# A nanobody against lumazine-binding protein

The target was lumazine-binding protein from Alphaproteobacteria.

Target sequence: MTTSEHIAALTALVETYVMAMTRGDRPALERIFFGKASEVGHYEGELLWNSRDAFIAMCEDAADAETDPFWAISSVSVQGDIAMLHVENDWAGMRFDDFLTVLLHEGSWRIVSKVYRIR

Starting nanobody, numbered sequentially: EVQVVESGGGLVQPGGSLRLSCAASGFTLSSPRVIFGWYRQAPGNQHERVAIILFNGKELYPDSVKGRFTISRDNAKNTGYLQMNSLKSEDTAVYYCATLILRDFEEADRYWGQGTQVTVSS

Modelled complex:
């Protein structure tokens, strides 16, 4: 893939990620996150360190069929088969900064880790 | 010893009201690690989420109950509630409270109560 094709694929990954989080779409979240991925950040001063499946369960409980979530990619850094994404998005009434670490594996970009902060 | 226990079900006429209670023990219901909700299941159907309250206080309801059902919690009593107003025959179901407890470095745990029957009939 060219760099332009990677940017397009990573943009599509982010759109899938934001929509799947908002809709509680477990099949989509399972496709775009590695099984051993983690979701890590602070909420009200507490460290929360979720497995992929704990994160998906939270998204399923918070599933919202109606909201059209805000999102934007603030930066992309691609180096061969690895990438780092800074995504701003709304989820569950909160504004997030996400750092997504991603790996190209078997022709698809997949999320290895999500580290977030809540504005 | 994590448990949630429902109470407050019963028989009610259409247009009536009920308040269900969910007593939590072994964990703090208001914790930022806890998502609390109410579900129902009529015979032959899958579980339907009827109310959820997220750790940030956001409440979600499906259209079928929006404006009629209200989820809440009383932190001093470690108890959640579902206020059901303007009840209809189609609200007849077993109602369950359920919680998702997020745990660091481990899988989340989901706990269900035993269920309480709500019957809406003339």
């Amino acid at each position: 893939m060219t760099t332009s094709e990677h940017i397009a694929a990573l943009t599509a990954l982010v759109e899938t990620y934001v929509m799947a989080m908002t809709r509680g779409d477990r099949p989509a979240l399972e496709r775009i996150f590695f099984g051993k991925a983690s979701e890590v950040g602070h909420y009200e001063g507490e460290l929360l360190w979720n497995s992929r499946d704990a994160f998906i369960a939270m998204c399923e409980d918070a599933a919202d069929a109606e909201t059209d979530p805000f999102w934007a990619i603030s930066s992309v850094s691609v180096q061969g088969d690895i990438a780092m994404l800074h995504v701003e998005n709304d989820w569950a009434g909160m504004r997030f900064d996400d750092f997504l670490t991603v790996l190209l594996h078997e022709g698809s970009w997949r999320i290895v880790s999500k580290v977030y902060r809540i504005r | 010893e994590v448990q949630v226990v429902e109470s407050g079900g019963g028989l009610v006429q259409p247009g009536g009201s009920l308040r269900l209670s969910c007593a939590a023990s072994g964990f703090t219901l208001s914790s930022p690690r806890v998502i609390f909700g109410w579900y129902r299941q009529a015979p032959g159907n899958q579980h339907e989420r009827v109310a959820i309250i997220l750790f940030n206080g956001k409440e979600l309801y499906p259209d079928s109950v929006k404006g009629r059902f209200t989820i809440s919690r009383d932190n001093a009593k470690n108890t959640g509630y579902l206020q059901m107003n303007s009840l209809k025959s189609e609200d007849t179901a077993v109602y369950y409270c359920a919680t998702l407890i997020l745990r660091d470095f481990e899988e989340a745990d989901r706990y269900w109560g035993q269920g309480t029957q709500v019957t809406v009939s003339s």

All structures and outcomes below were computed, and remain plausible predictions untested by measurement.

## 1. D104F, E106S

In the binder's CDR3, D104 lay against target W49 and hydrogen-bonded to its backbone, while E106 grazed target S51. Introducing D104F and E106S weakened predicted binding. F104 rested on target L47 instead, and binder F105 lost its backbone hydrogen bond to W49, a likely cost.

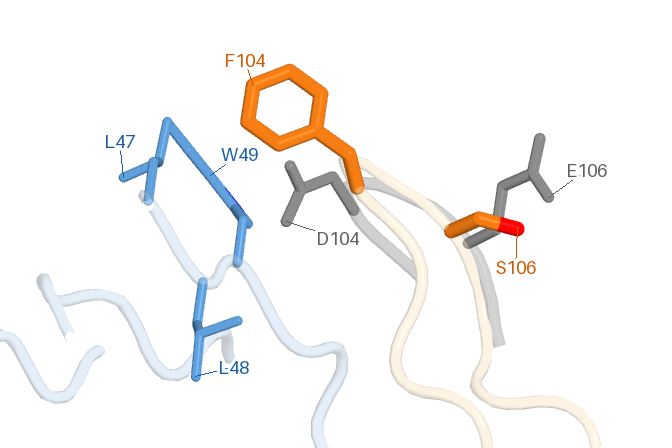
D104F and E106S, with old side chains gray, new ones orange, and target L47, L48 and W49 blue. Here and below, any dashes link polar atoms that lie close in one sampled model; the description keeps to bonds found in a majority of the models.

## 2. F55I, N56F, L60S, L100N

Binder F55 touched target Y43, M58, W91 and M94; N56 met A92 and M94, L60 met A62, and L100 met A57 and M58. Under these four mutations, predicted affinity fell. F56 found broad hydrophobic contact, but S60 disengaged and N100 traded packing for a hydrogen bond to target D61. Lost nonpolar contact may have outweighed the gains.

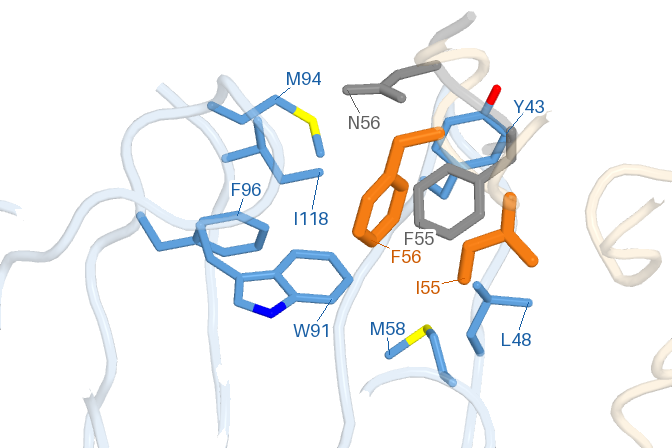
N56F and F55I with target residues including Y43, M58, W91 and M94.

## 3. I35M, L60K, D104Y

Binder I35 rested on target M58 and D61, L60 on A62, and D104 on W49. For the binder carrying these mutations, modelled association was strongly disfavored relative to the starting design. No reliable complex emerged to show why.

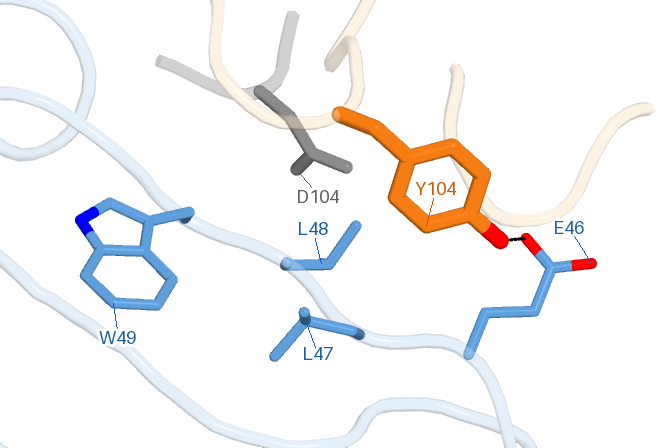
D104Y with target E46, L47, L48 and W49.

## 4. I35R, F55D, K58L, L60V

Three hydrophobic binder residues changed along with K58, which formed a salt bridge with target D64. The mutations seemed to diminish computed affinity. R35 retained target M58 but not D61, L58 retained A92, and V60 only brushed A63. D55 hydrogen-bonded to target Y43 but lay near E44, where like charges probably repelled.

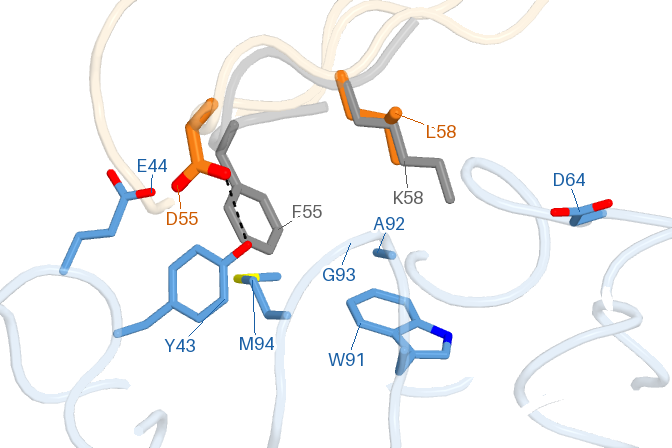
F55D and K58L with target residues including Y43, E44, D64 and A92.

## 5. R33K, L102Y

Binder R33 formed a salt bridge with target E46 and a hydrogen bond to the L47 backbone; L102 skimmed target N50, A54 and M58. The R33K, L102Y variant was predicted to bind far less tightly than the starting design. Its placement was uncertain. Lysine may not have reproduced arginine's hydrogen bonding, or tyrosine may have been too large.

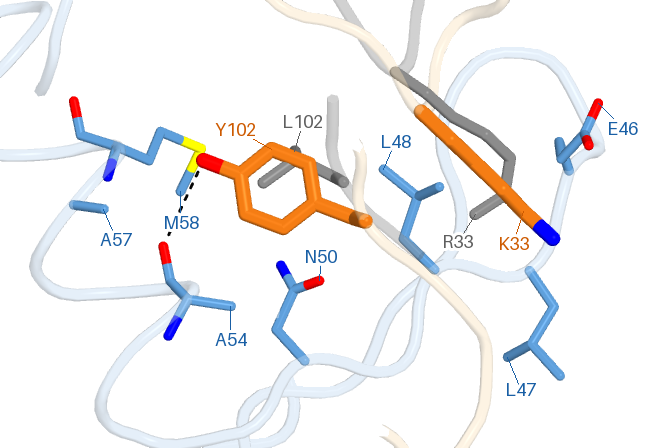
L102Y and R33K with target residues including E46, L47, A54 and M58.

## 6. L60I, F105R

Binder L60 touched target A62, while F105 lay against W49 and paired with its backbone. Together, L60I and F105R strengthened predicted binding, and both were carried forward. The new residues preserved these contacts. Elsewhere, binder R49 gained packing against target A63 and N56 against Y43, while K58 released D64 and D104 released W49. This exchange did not clearly explain the gain.

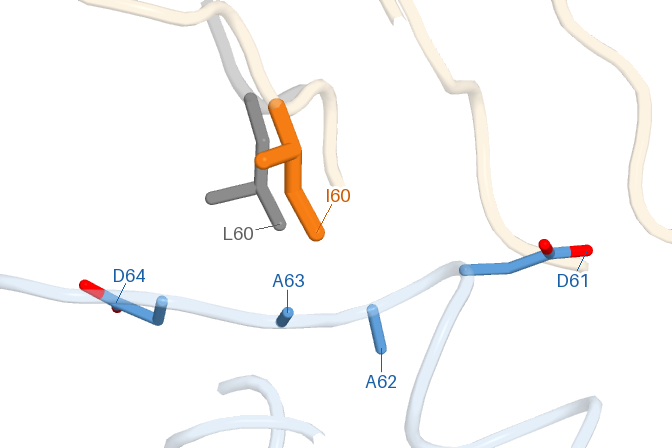
L60I with target D61, A62, A63 and D64.

## 7. N56D, I60V, L102I, R103K

Binder N56 contacted target Y43, M94 and the A92 backbone, I60 touched A62, and L102 and R103 made only glancing contacts. Under these mutations, expected affinity dropped sharply. No dependable arrangement was found; a charge at binder position 56, beside nonpolar groups, may have contributed.

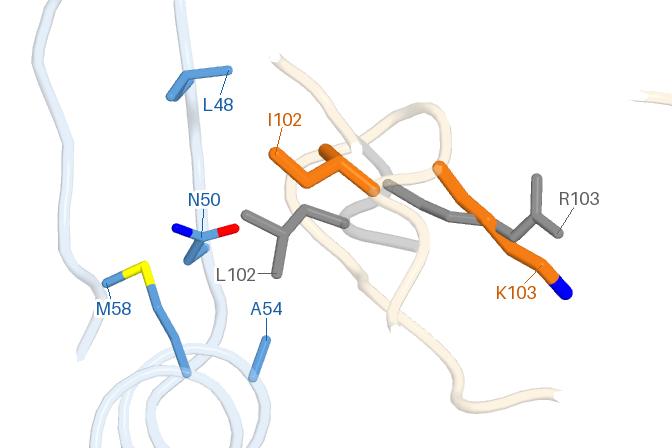
L102I and R103K laid onto the earlier design's pose, with target L48, N50, A54 and M58.

## 8. I60T, R105Q, E106D, E107S

Binder I60 met target A62, R105 paired with W49, E106 grazed W49 and S51, and E107 hydrogen-bonded to S51. With all four mutated, modelled association was heavily disfavored relative to the best design so far. The complex was too uncertain to reveal a cause.

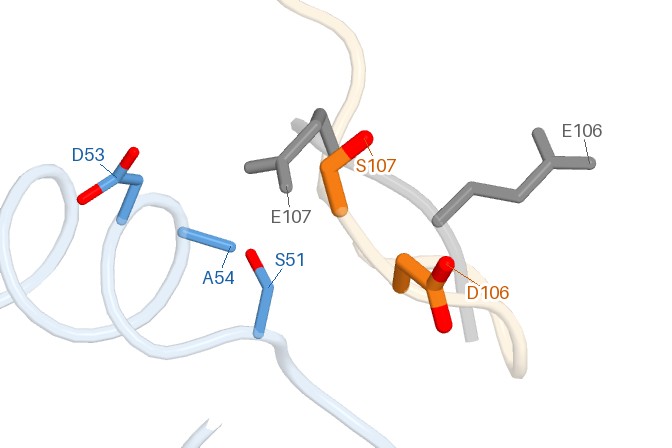
E106D and E107S with target S51, D53 and A54.

## 9. I35R, I52Y, R103H, E106L

Binder I35 and I52 both leaned on target D61, while R103 and E106 brushed W49. These mutations appeared to reduce predicted affinity greatly. Y52 retained D61 and the L106 backbone bonded to target S51, but R35 scarcely reached M58, and binder Y39 lost a hydrogen bond to D61. As in design 4, arginine may have fitted poorly at position 35.

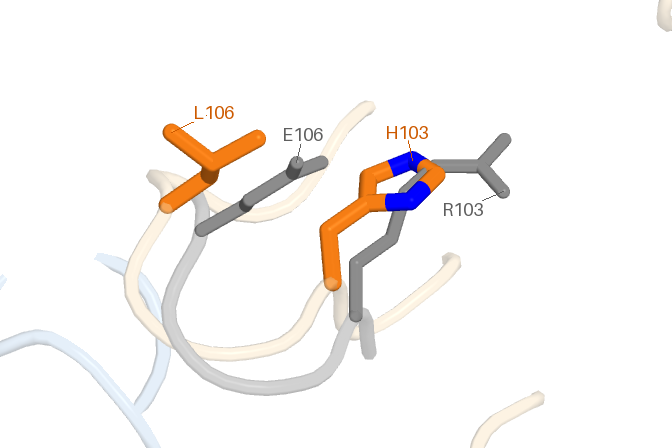
E106L and R103H, with no target residue near enough to draw.

## 10. R33H, R105M, E107N, A108R

Binder R33 engaged target E46, L47 and L48; R105, E107 and A108 met W49, S51 and A54, respectively. This variant was computed to bind much less tightly than the best design so far. It had no convincing placement. Histidine, shorter and mostly neutral, probably could not sustain the E46 salt bridge.

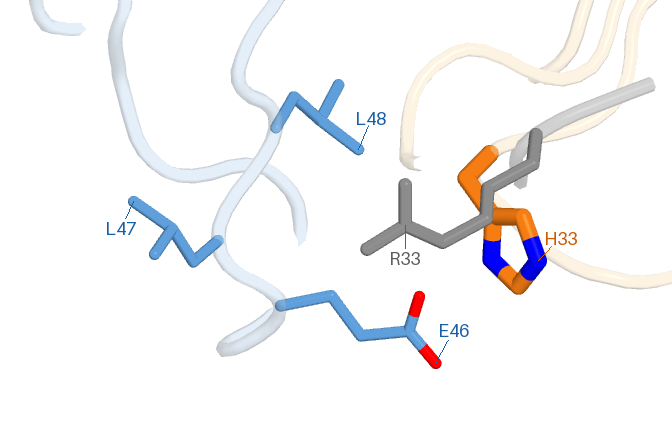
R33H with target E46, L47 and L48.

## 11. N56T, K58Y, E59T, R105G

Binder N56 touched target Y43, A92 and M94, K58 met A92, R105 paired with W49, and E59 had no lasting partner. The four mutations strengthened predicted binding and were retained. T56 kept Y43 and M94, while Y58 spread across target A92 and G93, perhaps suiting that loop's small residues. G105 kept the W49 backbone bond, suggesting that a side chain was dispensable there.

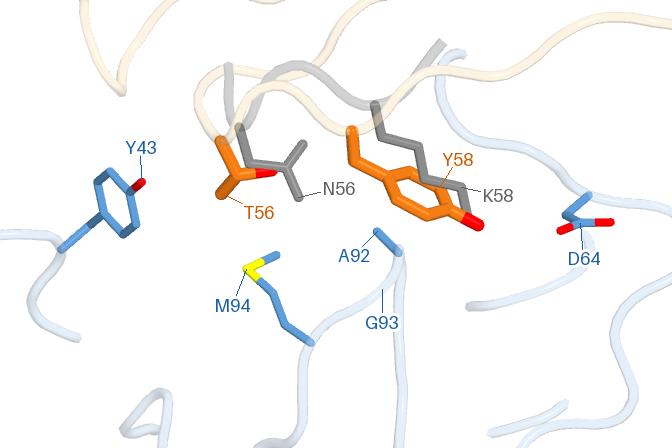
N56T and K58Y with target Y43, D64, A92, G93 and M94.

## 12. R33Q, Y58D, G105M, E107D

Binder R33 paired with target E46, Y58 covered A92 and G93, G105 bonded to W49, and E107 sat near D53. Under these mutations, predicted affinity fell steeply. The geometry was unresolved, though losing arginine's charge and tyrosine's ring plausibly contributed.

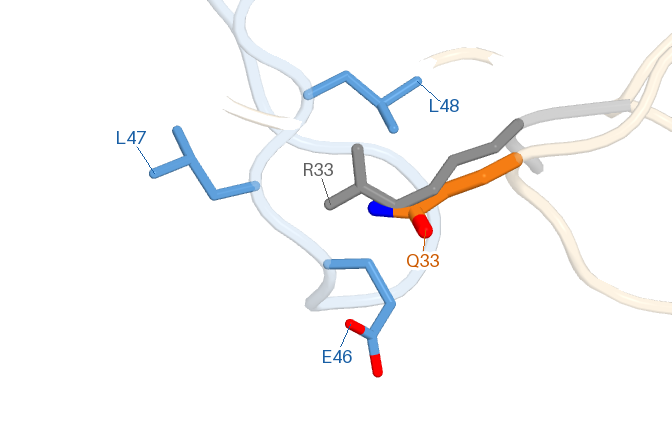
R33Q with target E46, L47 and L48.

## 13. L100F, R103N

Binder L100 rested on target A57, and R103 grazed W49. For the binder carrying L100F and R103N, computed association was far less favorable than for the best design so far. No trustworthy complex resulted; phenylalanine may have crowded the target helix.

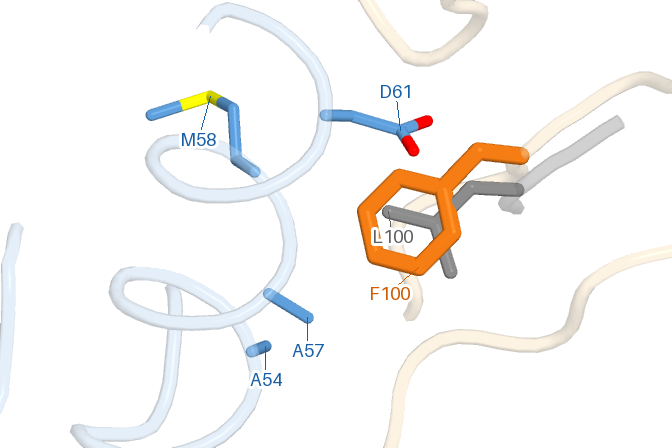
L100F with target A54, A57, M58 and D61.

## 14. I35L, E106T, R110K

Binder I35 touched target M58 and D61, the E106 backbone bonded to S51, and R110 formed a salt bridge with D61. The mutations seemed to enhance predicted affinity and were kept. All these interactions survived, and binder L100 gained contact with D61, although R49 lost its bond to target E60 and packing against A63. A better fit, or less negative charge near an acidic surface, may have helped.

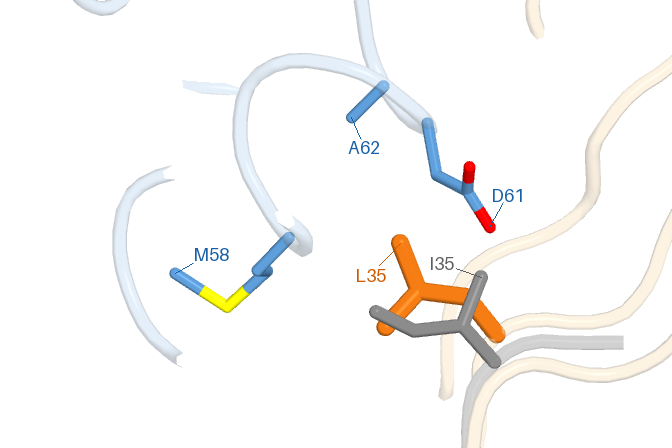
I35L with target M58, D61 and A62.

## 15. T56G, Y58A, L102F, E107P

Binder T56 touched target M94, Y58 covered A92 and G93, L102 met A54 and M58, and E107 lay near D53. This variant was expected to bind far more weakly than the best design so far. It could not be placed reliably. Trimming CDR2 may have removed packing, while phenylalanine or proline may have distorted CDR3.

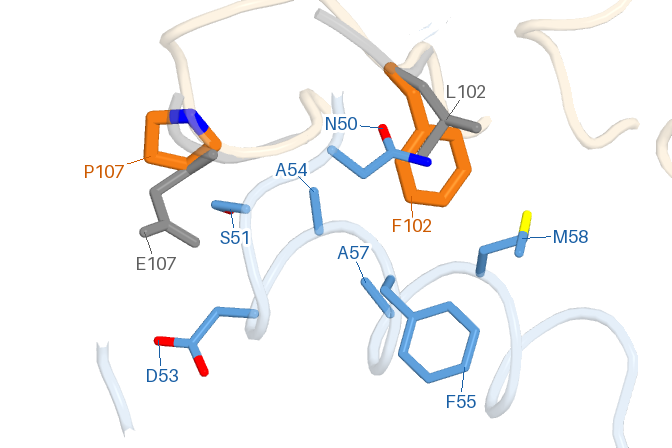
L102F and E107P laid onto the earlier design's pose, with target residues including S51, D53, A54 and M58.

## 16. R33H, F55G, Y58A, D104T

Binder R33 engaged target E46 and L47, F55 met Y43, Y58 covered A92 and G93, and D104 again contacted W49. These mutations greatly weakened predicted binding. No credible arrangement remained, possibly because several anchors were removed at once.

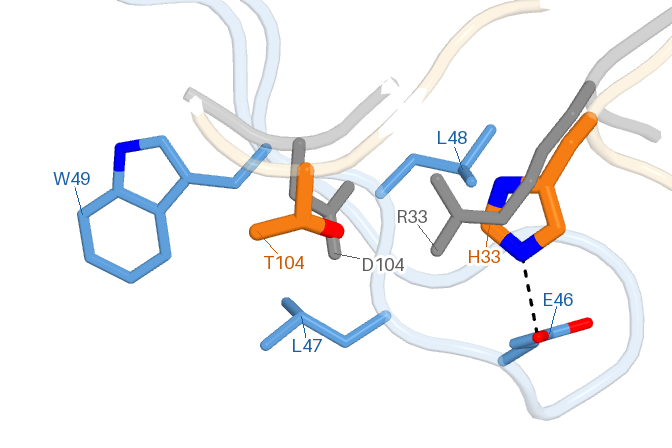
R33H and D104T with target E46, L47, L48 and W49.

## What the predictions favored

Design 14 was the best overall, with predicted binding far better than at the start. It carried I35L, N56T, K58Y, E59T, L60I, F105G, E106T and R110K.

Final sequence: EVQVVESGGGLVQPGGSLRLSCAASGFTLSSPRVLFGWYRQAPGNQHERVAIILFTGYTIYPDSVKGRFTISRDNAKNTGYLQMNSLKSEDTAVYYCATLILRDGTEADKYWGQGTQVTVSS

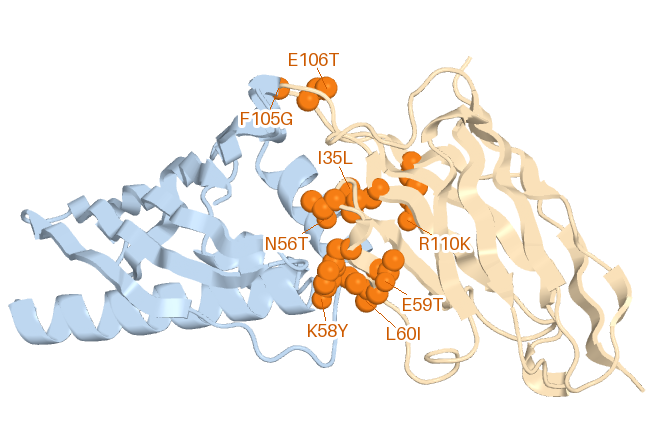
The final complex, with the target pale blue, the binder pale orange, and side chains differing from the start as orange spheres.

Because mutations always came in groups, preferences at single positions remained inferences. The predictions favored positive binder residues opposite target acids: arginine at 33 for E46, lysine or arginine at 110 for D61, and lysine at 66 for E66. Binder R49 added hydrogen bonds to the target backbone at D61 and A63.

Against the target helix from A54 to A62, they favored aliphatic side chains: binder L35, I52, I60, L100, L102 and A108. In CDR2, L54, F55 and T56 covered target W91, Y43 and M94, and the ring of Y58 covered A92 and G93. Binder positions 105 and 106 held target W49 and S51 through their backbones, so small residues sufficed.

The changes to avoid, judging by the disfavored combinations, were replacing binder R33 or D104, placing arginine at 35 or acids at 55, 56 or 58, making 60 polar, putting aromatic rings at 100 or 102, and stripping CDR2 of its packing side chains.